Substitutions in a minibinder against a Nonomuraea maleylpyruvate isomerase family enzyme

A binder at this site has to cover exposed hydrophobic side chains while accommodating the charged residues and bare backbone groups beside them. Burying a nonpolar surface is generally favorable, but a polar group that gives up its water needs a suitable partner in return. The target was a mycothiol-dependent enzyme of the maleylpyruvate isomerase family from Nonomuraea, and the starting design was a 76-residue minibinder.

Target sequence: MSSVMVPYAEQVALMDDLLAELSGPQWEAPIAGHGTVRGLVEHLAANDATVARFMGVRGTSGLPVHRRWREQAGGLLERVSTGSEVLLGVEVALAGARPARAPLRQALIQRTFETWTHADDIRAATDRSQEPPRPEHVHMIAEFGLALLPRAMREPRRDVSATVVLTGPGGGTWTIPLSPASGHVAVLVSAGAVDFCRLLANRRPPDSFPYAAEGDSALARDMISAAATLGCD

Starting design: MKLLKRALERVLENNPDDEEAKKSTIYDFFKARGYTTTKDVKEQIEKMSVDKLKSLIRFFLKVFYEDDDFDFEDDD

None of these binders was made or assayed, and all structures and binding effects are computed. Each trial modified the best design up to that point, called the current lead, and was compared with it.

Trial 1 made the substitution V41A in helix 3 of the binder, where the valine rested against target V86, G89 and V90. Relative to the current lead, still the starting design, V41A weakened the predicted association. The variant could not be placed reliably on the target. Alanine lacks the branching methyl groups of valine, so it probably left this nonpolar patch poorly covered. V41 was kept.

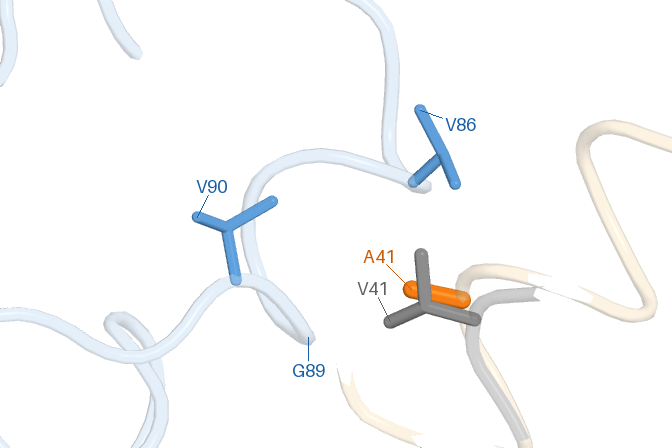
V41A near target V86, G89 and V90, with the old side chain in gray, the new one in orange and target residues in blue. Throughout, dashed lines are the polar contacts of just the one model drawn; some don't hold up in repeat predictions, and the text doesn't count them.

Trial 2 tested G34E in a binder loop, where the glycine backbone formed a hydrogen bond with target R101. The variant's predicted engagement with the target remained about steady. The backbone bond survived, and binder Y35 picked up a contact with target V92. The glutamate formed no salt bridge with R101, which suggests that this position contributed mainly through its backbone. The substitution was not adopted.

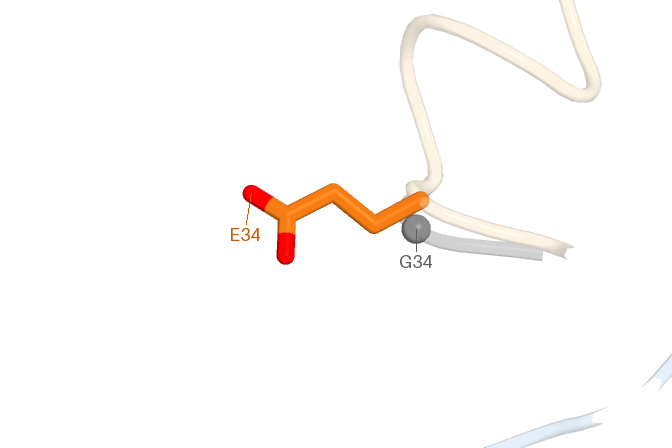
G34E, with no target residue close enough to be drawn.

Trial 3 combined M48R and F60Y. Binder M48 lay against target V86, and binder F60 against target L87. When introduced together, the substitutions severely impaired predicted binding, and no dependable binding arrangement emerged. Each put a polar group where a hydrophobic side chain had met an aliphatic one. Either could have been costly, and the pair was dropped without their effects being separated.

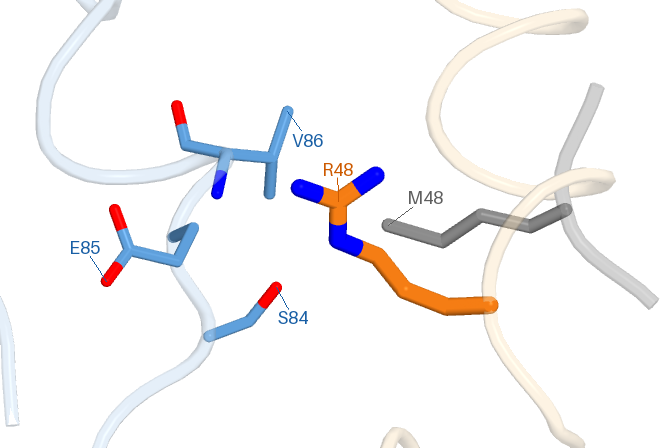
M48R overlaid on the earlier design's pose, near target S84, E85 and V86.

Trial 4 introduced I45T in binder helix 3, where the isoleucine touched target V86. When I45T was modeled, the complex was greatly destabilized, and the binder's position became uncertain. Threonine keeps the branched shape but is shorter and carries a hydroxyl, probably making it a poor cover for an exposed valine. I45 stayed.

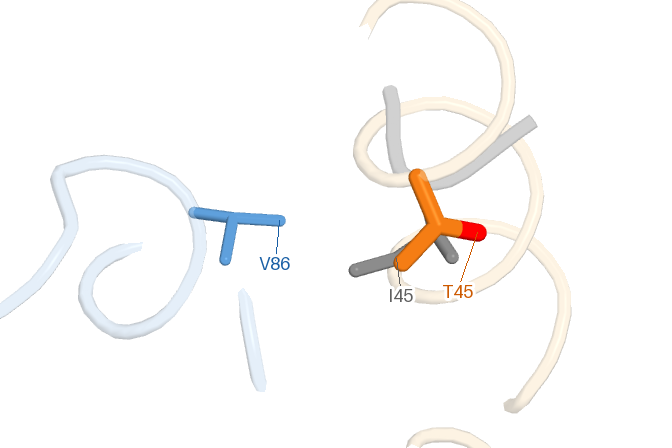
I45T overlaid on the earlier design's pose, beside target V86.

Trial 5 tested Y35M. This binder loop tyrosine sat against target F54 and V90 and hydrogen-bonded to the F54 backbone. If Y35M were made, binding would be expected to improve greatly. Methionine kept both nonpolar contacts without the hydrogen bond. Elsewhere, binder D67 gained a salt bridge with target R58, and binder F60 left target L87. A flexible, nonpolar chain may have fitted here more comfortably than a rigid ring with a hydroxyl to satisfy. This variant became the current lead.

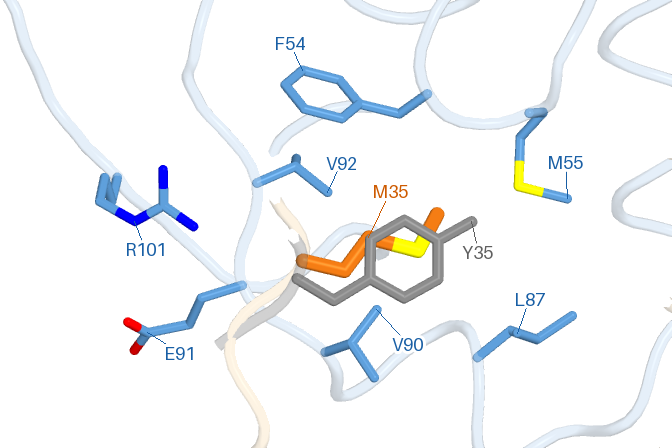
Y35M among target residues including F54, V90 and V92.

Trial 6 made F64D in binder helix 4, where the ring covered target F54, M55 and G56. Relative to the current lead, F64D weakened the predicted association. The aspartate made no lasting contact with the target. Some contacts appeared elsewhere, but binder I45 lost target V86 and the salt bridge from binder D67 disappeared. A short, charged side chain was probably unable to replace the broad nonpolar face of the ring, and F64 was retained.

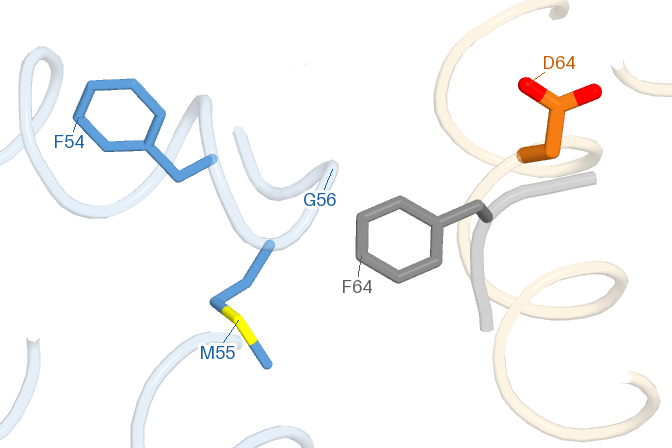
F64D beside target F54, M55 and G56.

Trial 7 tested F59L, also in helix 4. The binder phenylalanine contacted target M55, G83 and L87. The variant's predicted engagement with the target faded sharply. Leucine touched only target G83 and S84, while binder Q44 and M48 both lost target V86. Hydrophobicity alone was apparently insufficient, and the position seemed to need a side chain large enough to span target M55 and L87. The lead was unchanged.

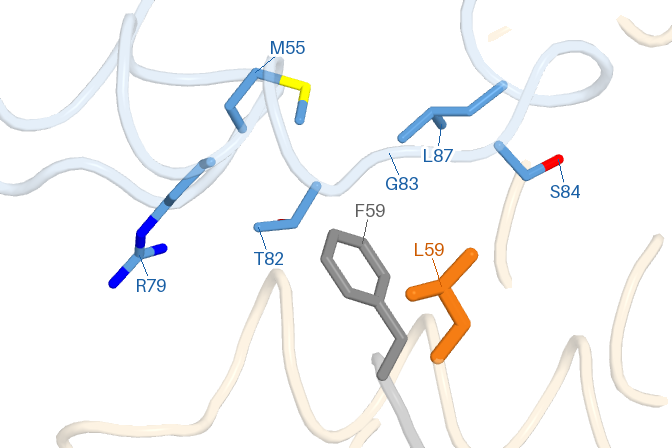
F59L among target residues including M55, G83, S84 and L87.

Trial 8 paired M35E with I45Y. Binder M35 contacted target F54 and V90, and binder I45 contacted target V86. When introduced together, these substitutions badly impaired predicted binding, leaving no trustworthy model of the complex. Glutamate brought a charge to a nonpolar patch, and tyrosine may have been too bulky for the space beside target V86. The loss could not be assigned to either, and neither was kept.

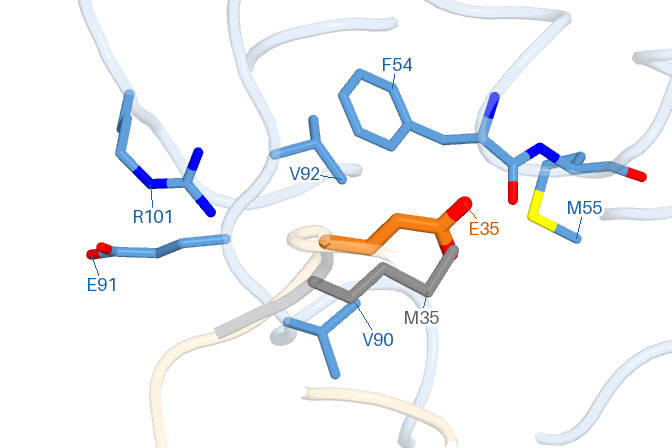
M35E overlaid on the earlier design's pose, near target F54, V90 and R101.

Trial 9 made D67E in binder helix 4, where the aspartate lay against target R58 and formed a salt bridge with it. When D67E was modeled, the stability of the complex was essentially unaffected. The longer glutamate held no persistent contact with the target, so the bridge probably contributed little. Exposed ion pairs often do, because water competes for both partners. D67 stayed in the lead.

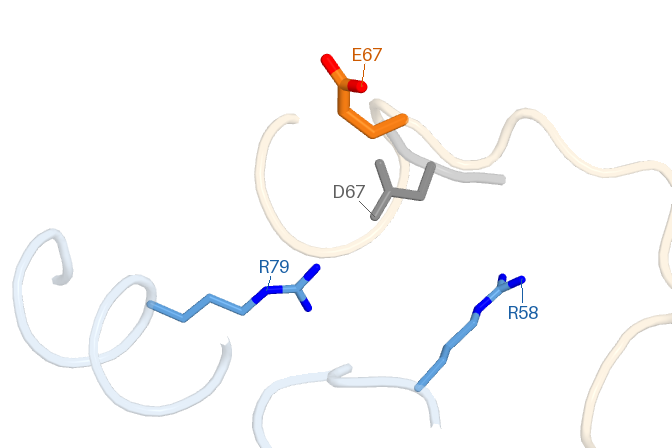
D67E near target R58 and R79.

Trial 10 tested K62R, at a binder helix 4 lysine that had no sustained contact with the target. If K62R were made, binding would be expected to improve. The arginine formed a salt bridge with target E78 and a hydrogen bond with target T82. Binder F59 also reached target R79, although binder D67 lost its salt bridge. With the charge unchanged, the gain probably came from the longer reach of arginine and its ability to donate hydrogen bonds in several directions. K62R was carried forward.

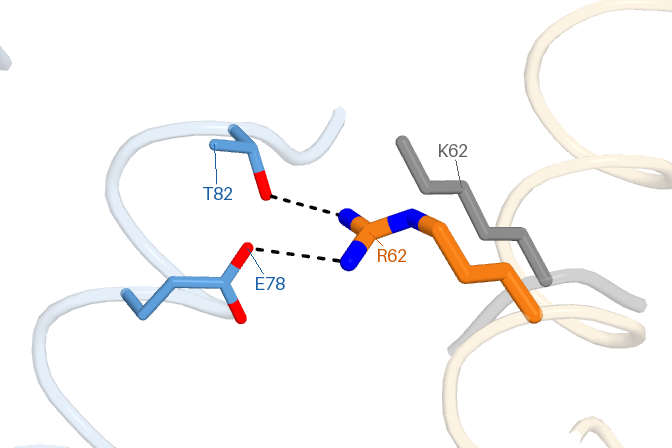
K62R beside target E78 and T82.

Trial 11 combined M35K and T36Q. In the current lead, binder M35 touched target V90 and V92, while binder T36 paired backbone to backbone with target E91 and hydrogen-bonded to target R101. Relative to that lead, the pair greatly weakened the predicted association, and the binder found no well-defined position. Lysine may have been unwelcome against the valines, or glutamine may have disturbed the loop's hydrogen bonds. Both were discarded.

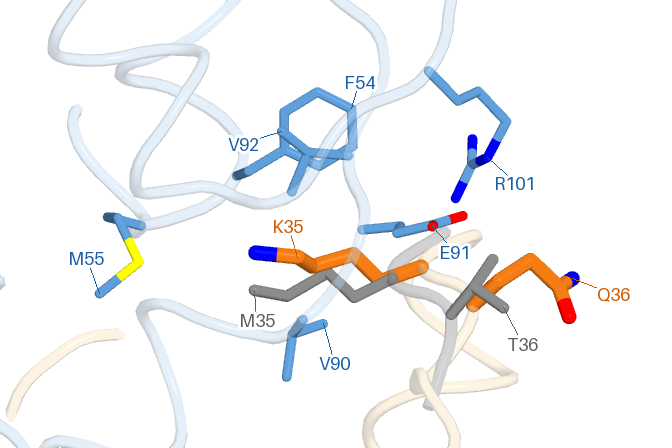
M35K and T36Q overlaid on the earlier design's pose, near target V90, E91, V92 and R101.

Trial 12 introduced F64I, replacing the binder ring that lay over target F54, M55 and G56. The variant's predicted engagement with the target faded. Isoleucine did not stay in contact, and binder V63 lost a backbone hydrogen bond to target R79. Since both aspartate and the nonpolar isoleucine had lost this patch, the reach and flat face of phenylalanine probably mattered. F64 was kept.

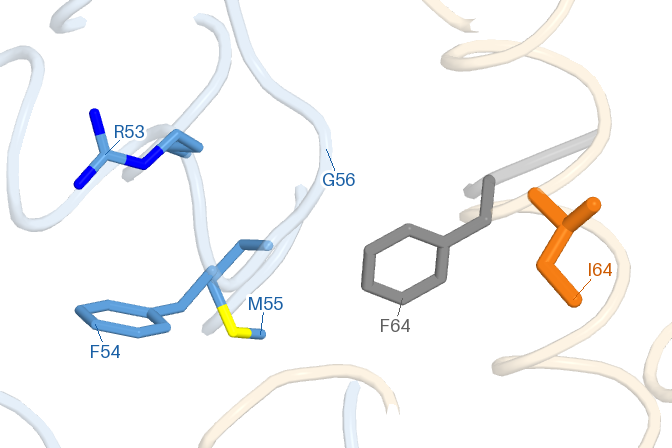
F64I near target R53, F54, M55 and G56.

Trial 13 paired R33K with F59H. Binder R33 hydrogen-bonded to the backbone of target R53, and binder F59 contacted target M55, R79, T82, G83 and L87. When introduced together, the substitutions strongly impaired predicted binding. Lysine only grazed target F54, and histidine retained just target G83. A smaller, more polar ring would be expected to suit this spot poorly, much as the smaller leucine had, but the lost arginine bond may also have contributed. The pair was not adopted.

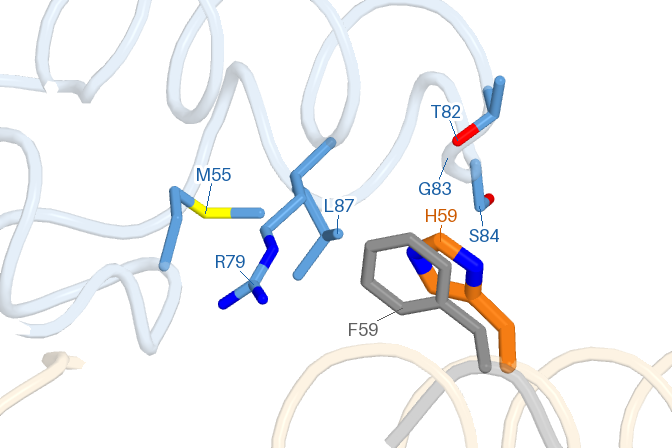
F59H among target residues including M55, T82, G83 and L87.

Trial 14 made M35Y, restoring the starting residue where the binder methionine touched target V90 and V92. When M35Y was modeled, the complex was greatly destabilized. Tyrosine kept those contacts, added target F54 and recovered its hydrogen bond to the F54 backbone, so the contacts did not explain the loss. The result nevertheless agreed with trial 5 in favoring methionine, which was retained.

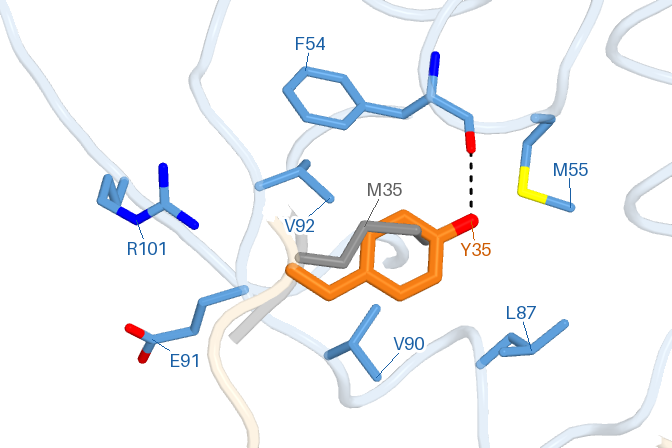
M35Y among target residues including F54, V90 and V92.

Trial 15 combined K2S and F59W. Binder K2 had no regular contact with the target, whereas binder F59 lay against target M55, R79, T82, G83 and L87. If both substitutions were made, binding would be expected to improve. Tryptophan preserved all those contacts and added a hydrogen bond to target T82, while the serine stayed clear of the target. The large indole ring, with its NH donor, was the likelier source of the gain, though neither substitution was tested alone. Both were carried forward.

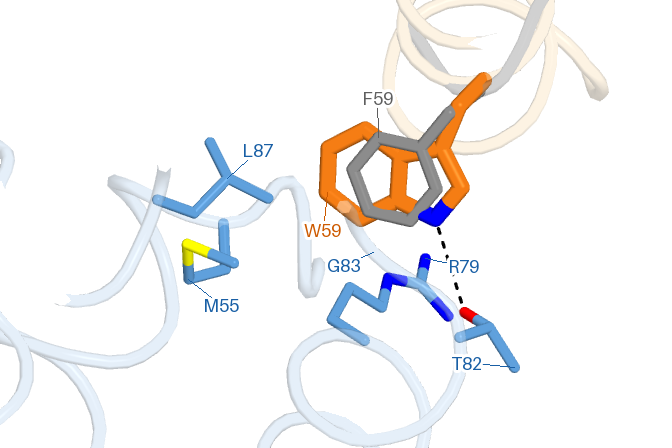
F59W among target M55, R79, T82, G83 and L87.

Trial 16 paired E66D with D67L. Binder E66 had no lasting target contact, and binder D67 again formed a salt bridge with target R58 in this lead. Relative to the current lead, the pair greatly weakened the predicted association, and the variant had no reliable placement. The missing bridge alone was an unconvincing explanation, since D67E had lost it at little cost. Removing the negative charge near target R58, or disturbing binder helix 4, may have mattered more. Neither substitution was kept.

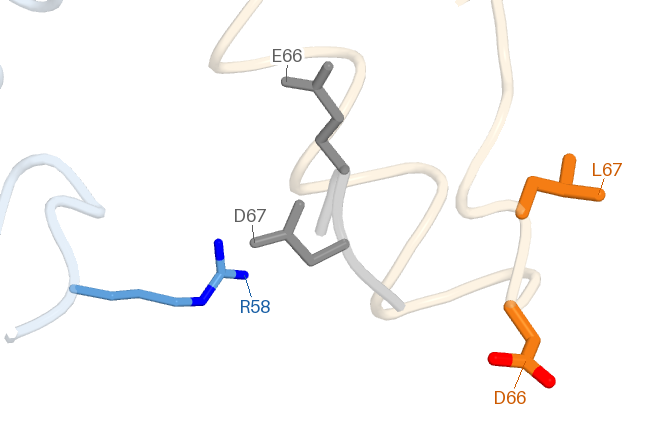
D67L and E66D overlaid on the earlier design's pose, near target R58.

The best design overall was the trial 15 variant, carrying K2S, Y35M, F59W and K62R. It was predicted to bind far better than the starting design, and its interface was modeled with confidence.

Final design: MSLLKRALERVLENNPDDEEAKKSTIYDFFKARGMTTTKDVKEQIEKMSVDKLKSLIRWFLRVFYEDDDFDFEDDD

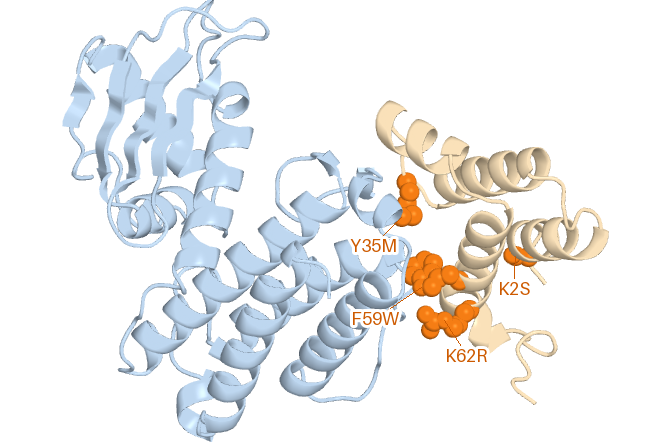
The whole final complex, with the target in pale blue, the binder in pale orange and side chains that differ from the start as orange spheres.

The predictions favored close nonpolar coverage of this target. Binder V41, I45 and M48 surrounded target V86, and smaller or more polar replacements fared poorly, though M48 was changed only in a pair. Binder position 35 favored methionine over tyrosine against target F54, V90 and V92, and both variants with a charge there did badly. Position 59 favored a large aromatic side chain spanning target M55 and L87, with tryptophan in the best design, and position 64 favored phenylalanine over target F54, M55 and G56.

Among the polar contacts, the predictions favored arginine at binder position 62, facing target E78 and T82. The best design also kept the hydrogen bonds from binder R33 to the target R53 backbone and from binder T36 to target E91 and R101, although their separate value was untested. Binder positions 34 and 67 each tolerated glutamate without gain. The modeled results argued against shrinking the aromatic side chains, placing charges on the nonpolar patches, or assuming that an extra hydrogen bond would make a better binder.